Mutational analysis of a nanobody designed against RsfS

The target was the ribosomal silencing factor RsfS from Clostridiaceae.

Target sequence: MIGETKNMAIEIGKIADAKKGQDIVILDIRQISSFADYFVIASGTSTRHVKAIADEIEDQMKDKGFELNHKEGYDSGTWILMDYNTVIVHIFIEEQRSFYSIERVWRDATQLGIDI

Starting nanobody, numbered sequentially rather than by an antibody scheme: EVQLVESGGGLVQAGGSLRLFCAASGFTSRFYTASWLRQAPGKRREWVALINFLGLTEYADSVKDRFTISRDNAKNTVSLQMNSLKPEDTAIYFCARMAATQPPFDLDSYDYWGQGTQVTVSS

Co-folded model of the target and the binder:
Amino acid sequence: MIGETKNMAIEIGKIADAKKGQDIVILDIRQISSFADYFVIASGTSTRHVKAIADEIEDQMKDKGFELNHKEGYDSGTWILMDYNTVIVHIFIEEQRSFYSIERVWRDATQLGIDI
Amino acid sequence: EVQLVESGGGLVQAGGSLRLFCAASGFTSRFYTASWLRQAPGKRREWVALINFLGLTEYADSVKDRFTISRDNAKNTVSLQMNSLKPEDTAIYFCARMAATQPPFDLDSYDYWGQGTQVTVSS
């Protein structure tokens, strides 16, 4: 049985996929931190594409009654963070993903055994 | 207005310990990377430790296994436990914060800086 928070993460992943997002990963971080339950990670091919994925997620989730609490990095479009409290969405520009060093930190979190 | 204020500095003998605190006011986002940096007289400011919004940590090789960075989101504080202190750890220690989506090892990405606290380690 899938919980409501997990269903939200999966729905966000489907929206990103429908918007041609790439390398979509859903991470269960509940065993790592009480910060949130899930990360949804996707890549876009350009800053415009990254913004378009973020816009579509925000629009569709709002229609489903889920309010975005915080959005960060939108102006640059190289890494957009979308905070739905228990689900945190990360959308990266794919060609610059490794330059942020945060990819290394995320790889360590994933190594703690999280993939859906 | 965002302000970071360091505390806990002082004079300590070699081999001793200190705990530094960085309290933030006016800062409302939980999505930040925090770092401690230090600057010895006549030297460049160098990175010491960081902690990201997940609580994952990195340390400079010179302080690894002696220093521990931690954060308390409820109190909006970041701390640095410094053990086995050496005279070469003598410096002004600064805390700094950046948005989570910024490169953590790029000093230009740190938007907020404290005024610094002096740590002096005598032999």
């Amino acid at each position: 049985m899938i919980g409501e928070t997990k269903n939200m993460a999966i729905e966000i992943g489907k929206i990103a996929d429908a918007k041609k997002g790439q390398d979509i990963v859903i991470l269960d971080i509940r065993q790592i931190s009480s910060f949130a339950d899930y990360f949804v990670i996707a890549s876009g091919t350009s800053t415009r594409h990254v913004k378009a994925i973020a816009d579509e997620i925000e629009d569709q989730m709002k229609d489903k009654g889920f309010e975005l609490n915080h959005k960060e990095g939108y102006d640059s479009g190289t890494w957009i963070l979308m905070d739905y409290n228990t689900v945190i969405v990360h959308i990266f520009i794919e060609e610059q993903r490794s330059f942020y060093s945060i990819e290394r930190v995320w790889r360590d979190a994933t190594q703690l055994g999280i993939d859906i | 207005e965002v302000q970071l204020v360091e505390s806990g500095g002082g004079l300590v003998q070699a081999g001793g310990s200190l705990r530094l605190f960085c309290a933030a006011s006016g800062f409302t986002s939980r999505f930040y990377t925090a770092s401690w940096l230090r600057q010895a007289p006549g030297k460049r400011r160098e990175w010491v430790a960081l902690i990201n919004f997940l609580g994952l940590t990195e340390y400079a090789d010179s302080v690894k296994d002696r220093f521990t960075i931690s954060r308390d989101n409820a109190k909006n504080t970041v701390s640095l436990q410094m053990n086995s202190l050496k005279p070469e750890d003598t410096a002004i220690y600064f805390c700094a914060r950046m948005a989570a989506t910024q490169p953590p090892f790029d000093l230009d990405s740190y938007d907020y800086w404290g005024q610094g606290t002096q740590v002096t380690v005598s032999s």

Every structure and effect reported here was computed by a predictive model, not measured.

1. Mutating binder phenylalanine 53 to tyrosine and leucine 54 to tryptophan gave an improvement in predicted binding. In CDR2, Tyr53 kept the packing against target Phe35, Leu81 and His90, added Phe39, and hydrogen-bonded to His90. Leu54 had touched only target Phe39, whereas Trp54 reached Trp79, Ile102, Val105 and Trp106. The binder's Ala100 backbone also gained a hydrogen bond to target Glu72. This mutant did not separate the two effects, and it became the incumbent, the best design so far and the parent of what followed.

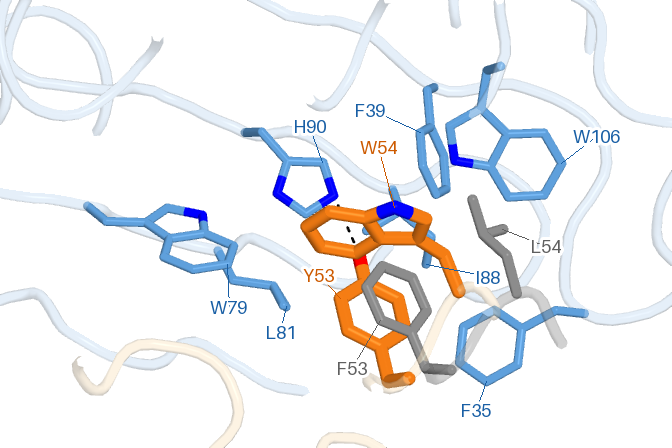
Phenylalanine 53 to tyrosine and leucine 54 to tryptophan (old side chains gray, new orange), with target residues including Phe35, His90 and Trp106 in blue. Dashes in these pictures mark polar contacts in a single prediction; the text counts only contacts that most of the models share.

2. Changing arginine 30 to leucine and alanine 100 to tryptophan was predicted to make binding much weaker. In CDR1, Arg30 had formed a salt bridge with target Asp83 and hydrogen bonds to the backbone of Phe35 and Asn85, none of which a leucine side chain can supply. Tryptophan may also have crowded CDR3 near target Glu72. The mutant could not be placed reliably, so the cause remained open, and the incumbent stood.

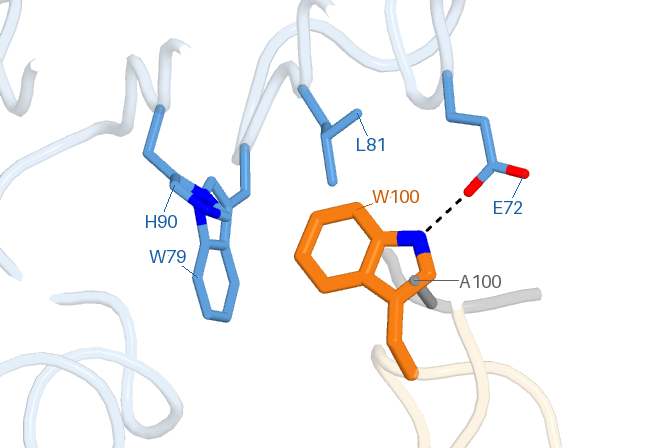
Alanine 100 to tryptophan, beside target Glu72, Trp79, Leu81 and His90.

3. After mutation of serine 29 to asparagine, the binder showed a computed gain in affinity over the incumbent. Serine had grazed target His70, and asparagine only brushed His70 and Glu72, which hardly explains the gain. Farther away, binder Thr101 now met target Gly73, and binder Phe105 met target Phe99. Asn29 was carried forward.

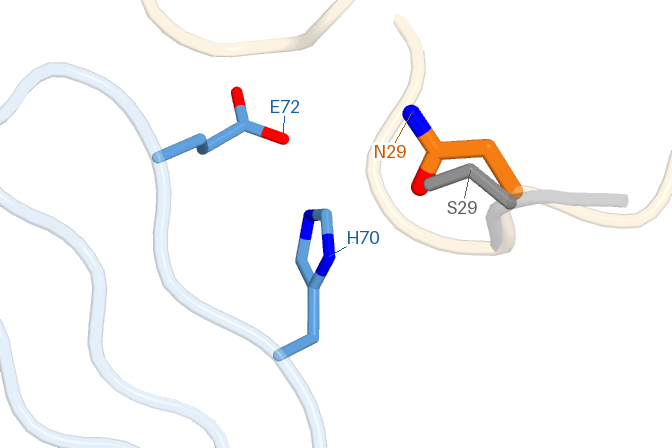
Serine 29 to asparagine, near target His70 and Glu72.

4. With tyrosine 53 returned to phenylalanine, predicted binding was roughly maintained. The ring still lay against target Phe35 and Leu81, exchanging Phe39 and His90 for Trp79. The hydrogen bond to target His90 therefore seemed to be worth little, which pointed to binder Trp54 as the main source of the first mutant's gain. The incumbent kept Tyr53.

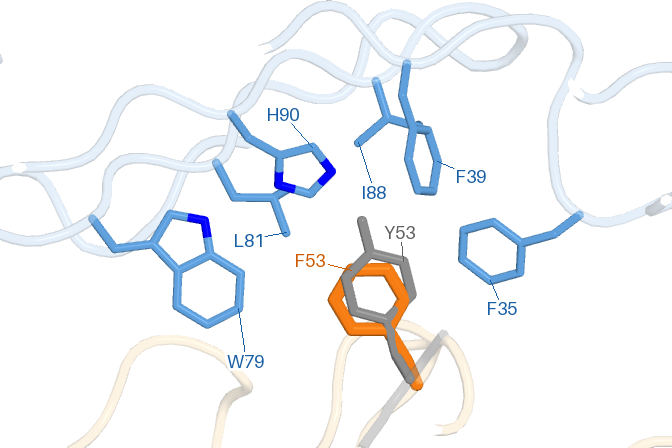
Tyrosine 53 to phenylalanine, among target Phe35, Phe39, Trp79, Leu81 and His90.

5. The modelled effect of mutating phenylalanine 31 to arginine and tryptophan 54 to methionine was to reduce binding sharply. Binder Phe31 had nestled among target Phe35, His70, Leu81, Asp83 and Ile88, while Trp54 covered the patch around target Trp106. No dependable complex emerged. Removing two aromatic groups from largely nonpolar surroundings was a plausible cause, though their shares were unknown, and neither mutation was kept.

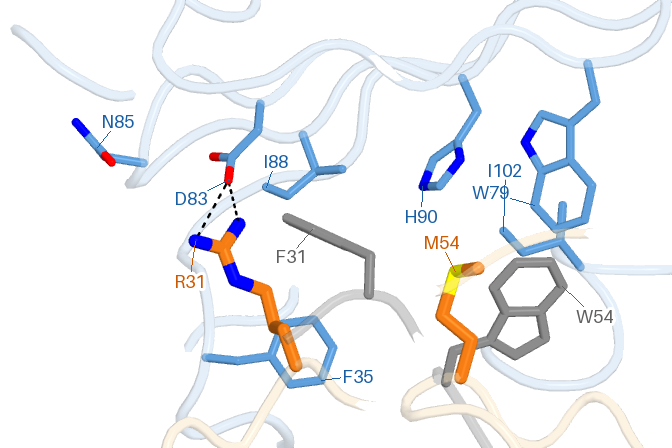
Phenylalanine 31 to arginine and tryptophan 54 to methionine, with target Phe35, Trp79, Asp83 and Ile102.

6. Mutating leucine 56 to phenylalanine brought an improvement in computed binding. Leucine at this CDR2 position had rested on target Tyr100, whereas phenylalanine engaged both Phe99 and Tyr100. A flat ring probably matched these aromatic helix residues better than a branched chain did. This mutant became the incumbent.

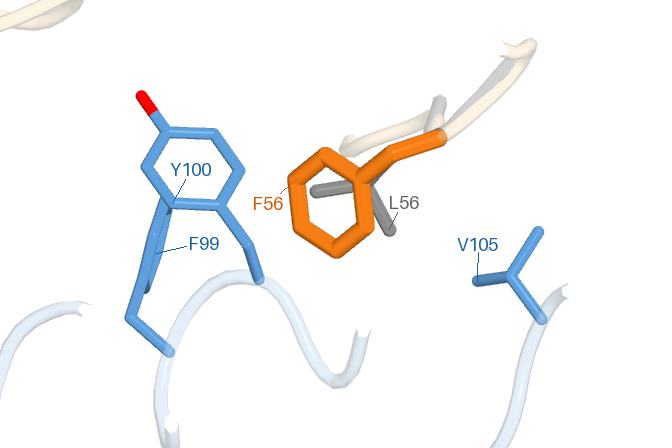
Leucine 56 to phenylalanine, beside target Phe99, Tyr100 and Val105.

7. Changing phenylalanine 31 to valine and proline 104 to asparagine was predicted to make binding far weaker. Binder Pro104 had only skimmed target Phe99 and Tyr100, while Phe31 had packed extensively around target Phe35, Leu81 and Ile88. Loss of the ring was thus the likelier cause, but the paired mutations and an uncertain binding geometry left this unproven. Both were discarded.

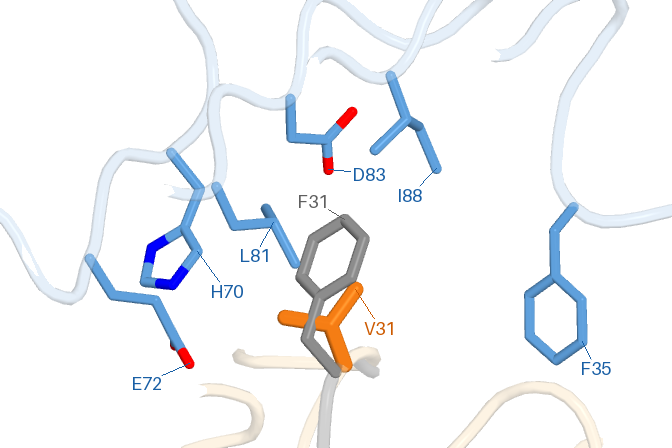
Phenylalanine 31 to valine, among target Phe35, His70, Leu81, Asp83 and Ile88.

8. After mutation of threonine 101 to glutamate, the binder showed a large loss in predicted affinity. In CDR3, Thr101 had hydrogen-bonded to target Glu72 through both backbone and side chain, and to the backbone of Gly73. Glutamate kept the packing but lost these bonds and set a negative charge beside Glu72, probably repelling it. Binder Ala100 also lost its bond to that residue, and a new one from Asn29 did not compensate. Thr101 stayed.

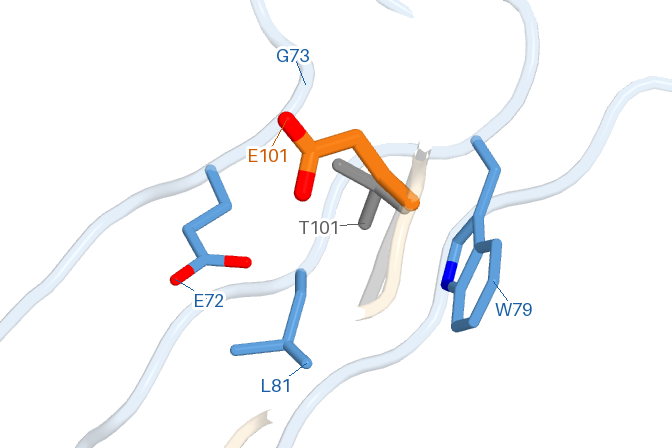
Threonine 101 to glutamate, with target Glu72, Gly73, Trp79 and Leu81.

9. With proline 103 changed to aspartate, modelled binding was essentially maintained. Neither residue made lasting contact with the target, which may be why this CDR3 position tolerated a charge that position 101 had not. The incumbent was unchanged.

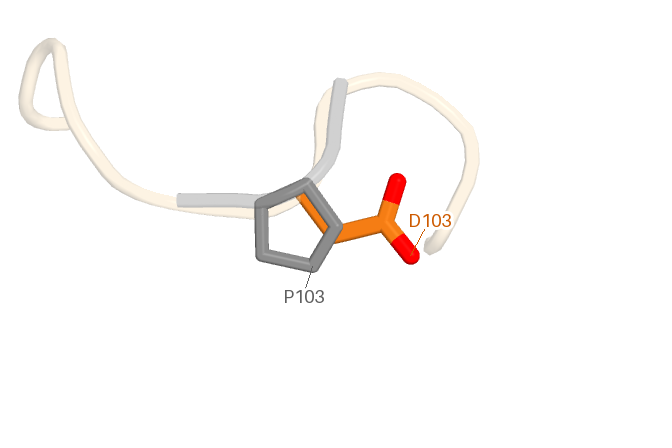
Proline 103 to aspartate, with no target residue close enough to draw.

10. The predicted effect of mutating aspartate 111 to proline was to improve binding. Neither side chain steadily touched the target, so direct contacts did not explain the result. Proline restricts the backbone and may have favored a useful CDR3 conformation. Elsewhere, binder Asn29 gained a hydrogen bond to target Glu72. Pro111 joined the incumbent.

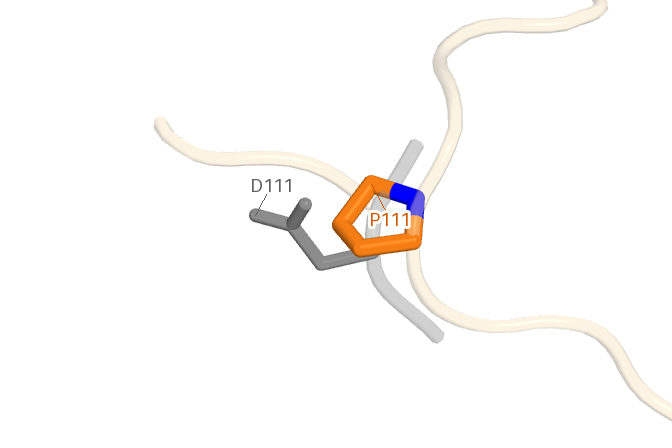
Aspartate 111 to proline, with no target residue near enough to show.

11. Mutating phenylalanine 56 to isoleucine produced a steep decline in predicted binding. The ring had by now spanned target Phe99, Tyr100 and Val105, but isoleucine reached only Val105. Binder Thr101 also lost a hydrogen bond to target Glu72 and its packing with Gly73. Together with the earlier leucine, this suggested that position 56 needed aromatic shape as well as hydrophobicity. Phe56 was retained.

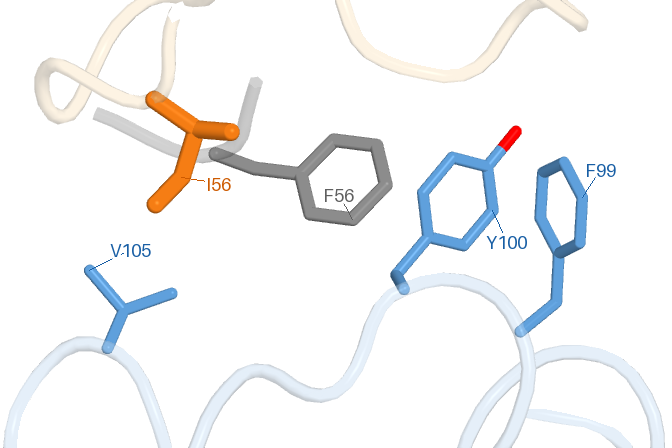
Phenylalanine 56 to isoleucine, beside target Phe99, Tyr100 and Val105.

12. Reverting tryptophan 54 to leucine was computed to make binding much weaker. The indole had contacted target Phe39, Trp79, His90, Tyr100, Ile102, Val105 and Trp106, of which leucine kept only Phe39. Binder Phe105 also parted from target Phe99. This single mutation isolated the value of Trp54, whose broad ring system apparently filled space that leucine could not. The incumbent stood.

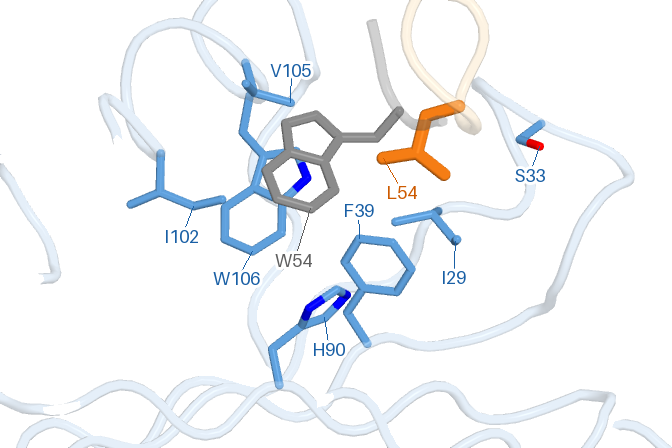
Tryptophan 54 to leucine, among target Phe39, His90, Ile102, Val105 and Trp106.

13. After mutation of tyrosine 53 to threonine, the binder showed a severe loss in modelled affinity. A short, branched side chain presumably could not replace the ring lying among target Phe35, Phe39, Leu81 and His90, although the new complex was too uncertain for its contacts to be read. The mutation was dropped.

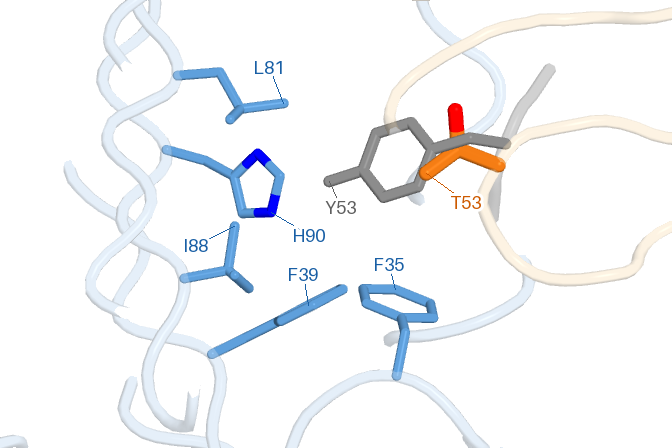
Tyrosine 53 to threonine, with target Phe35, Phe39, Leu81, Ile88 and His90.

14. With tyrosine 53 changed to serine, predicted binding was greatly reduced. Serine merely grazed target Phe35, and CDR1 loosened too, as binder Asn29, Arg30 and Phe31 lost interactions with target Glu72, Phe35 and His70, respectively. Since phenylalanine had been tolerated and both small alcohols had not, the ring appeared to matter much more than the hydroxyl. Tyr53 remained.

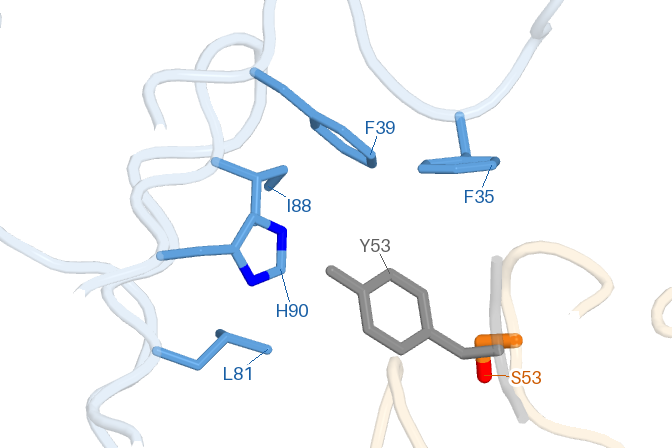
Tyrosine 53 to serine, with target Phe35, Phe39, Leu81, Ile88 and His90.

15. The computed effect of mutating alanine 100 to glutamate was to reduce binding heavily. The backbone hydrogen bond to target Glu72 survived, and the longer side chain added packing against Trp79 and Leu81. However, binder Arg30 and Phe31 no longer packed against target Phe35, and binder Asn29 lost its hydrogen bond. A carboxylate near nonpolar residues and another glutamate probably cost more than the added contact returned. Ala100 was kept.

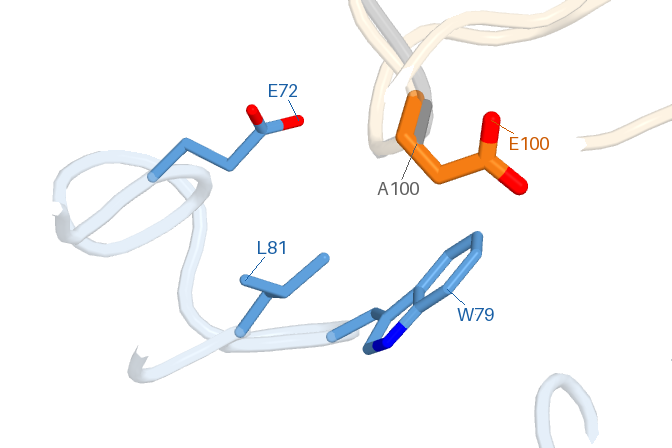
Alanine 100 to glutamate, beside target Glu72, Trp79 and Leu81.

16. Mutating arginine 30 to tyrosine gave a decline in predicted binding. Tyrosine preserved both the packing and the backbone hydrogen bond at target Phe35, but gave up the salt bridge to Asp83 and the bond to Asn85. The binder's neighboring Asn29 and Phe31 also lost contacts. Arginine's charge and multiple hydrogen-bond donors seemed to suit this site better, and it stayed in the incumbent.

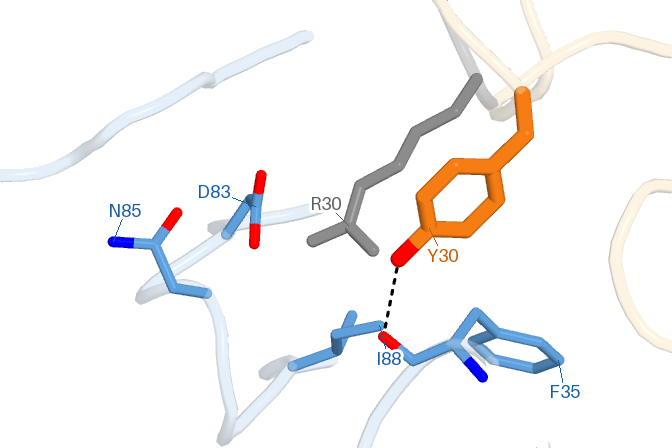
Arginine 30 to tyrosine, with target Phe35, Asp83, Asn85 and Ile88.

17. Changing phenylalanine 56 to tyrosine was predicted to make binding weaker. Tyrosine still lay against target Phe99 and Tyr100 and added a hydrogen bond to the Phe99 backbone, but it lost Val105. The new bond apparently did not repay the lost nonpolar contact and the cost of taking a hydroxyl out of water. The mutant was set aside.

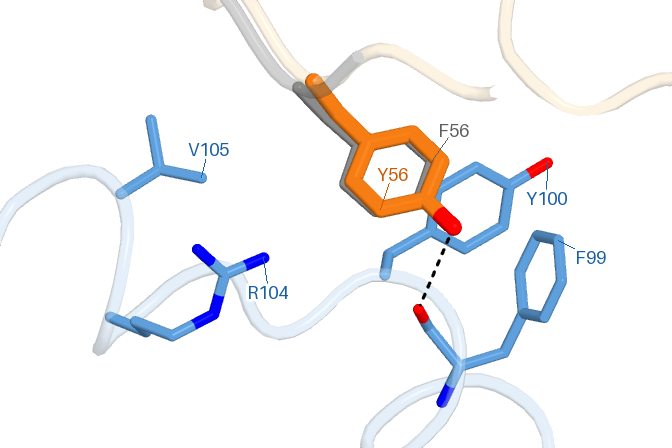
Phenylalanine 56 to tyrosine, beside target Phe99, Tyr100, Arg104 and Val105.

18. After mutation of arginine 30 to valine and proline 104 to isoleucine, the binder showed a loss in computed affinity. Valine touched target Phe35 but made none of arginine's polar interactions, while binder Ile104 gained packing against target Phe99. Binder Asn29, Phe31 and Thr101 also shed contacts. The result fitted a preference for Arg30 without isolating it, and neither mutation was adopted.

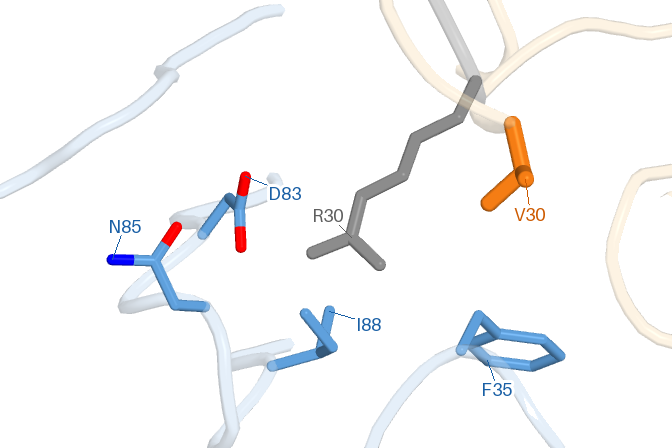
Arginine 30 to valine, with target Phe35, Asp83, Asn85 and Ile88.

19. With threonine 101 changed to valine, predicted binding was strongly reduced. Valine has nearly the same shape, with a methyl in place of the hydroxyl. It kept the backbone bond to target Glu72 and packed against Glu72, Trp79 and Leu81, but the side-chain bonds to Glu72 and Gly73 disappeared. Binder Ala100 lost its hydrogen bond, and Arg30 and Phe31 their packing against target Phe35. Here the hydroxyl appeared essential, and Thr101 was retained.

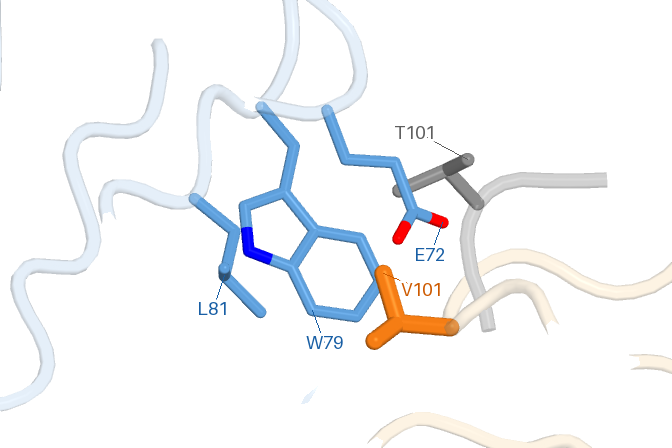
Threonine 101 to valine, with the old binder laid onto the new pose near target Glu72, Trp79 and Leu81.

The best design overall was mutant 10, which combined serine 29 to asparagine, phenylalanine 53 to tyrosine, leucine 54 to tryptophan, leucine 56 to phenylalanine and aspartate 111 to proline. Its interface was modelled with confidence, and its predicted binding was far better than that of the starting nanobody.

Final sequence: EVQLVESGGGLVQAGGSLRLFCAASGFTNRFYTASWLRQAPGKRREWVALINYWGFTEYADSVKDRFTISRDNAKNTVSLQMNSLKPEDTAIYFCARMAATQPPFDLDSYPYWGQGTQVTVSS

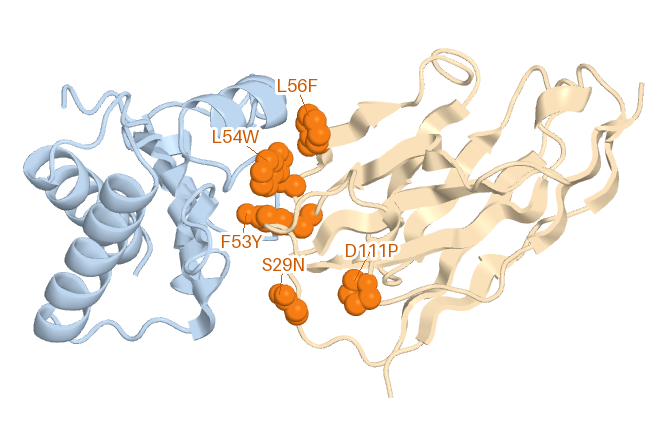
The final complex, with the target pale blue, the binder pale orange and side chains that differ from the start as orange spheres.

Against RsfS, the predictions favored a group of aromatic binder residues flanked by specific polar contacts. Position 54 did best with tryptophan, reaching from target Phe39 and Trp79 to Val105 and Trp106. Position 53 accepted tyrosine or phenylalanine against target Phe35 and Leu81, and position 56 preferred phenylalanine against target Phe99, Tyr100 and Val105. Binder Phe31 probably belonged to this group, although it was only mutated alongside other residues.

At the polar sites, the predictions favored Arg30 opposite target Asp83, and a small Ala100 and hydroxyl-bearing Thr101 at target Glu72 and Gly73. Binder Asn29 and Pro111 helped for less evident reasons. The changes to avoid were nonaromatic side chains at binder positions 53, 54 and 56, an added hydroxyl at 56, glutamate at 100 or 101, and removal of the Arg30 charge or the Thr101 hydroxyl.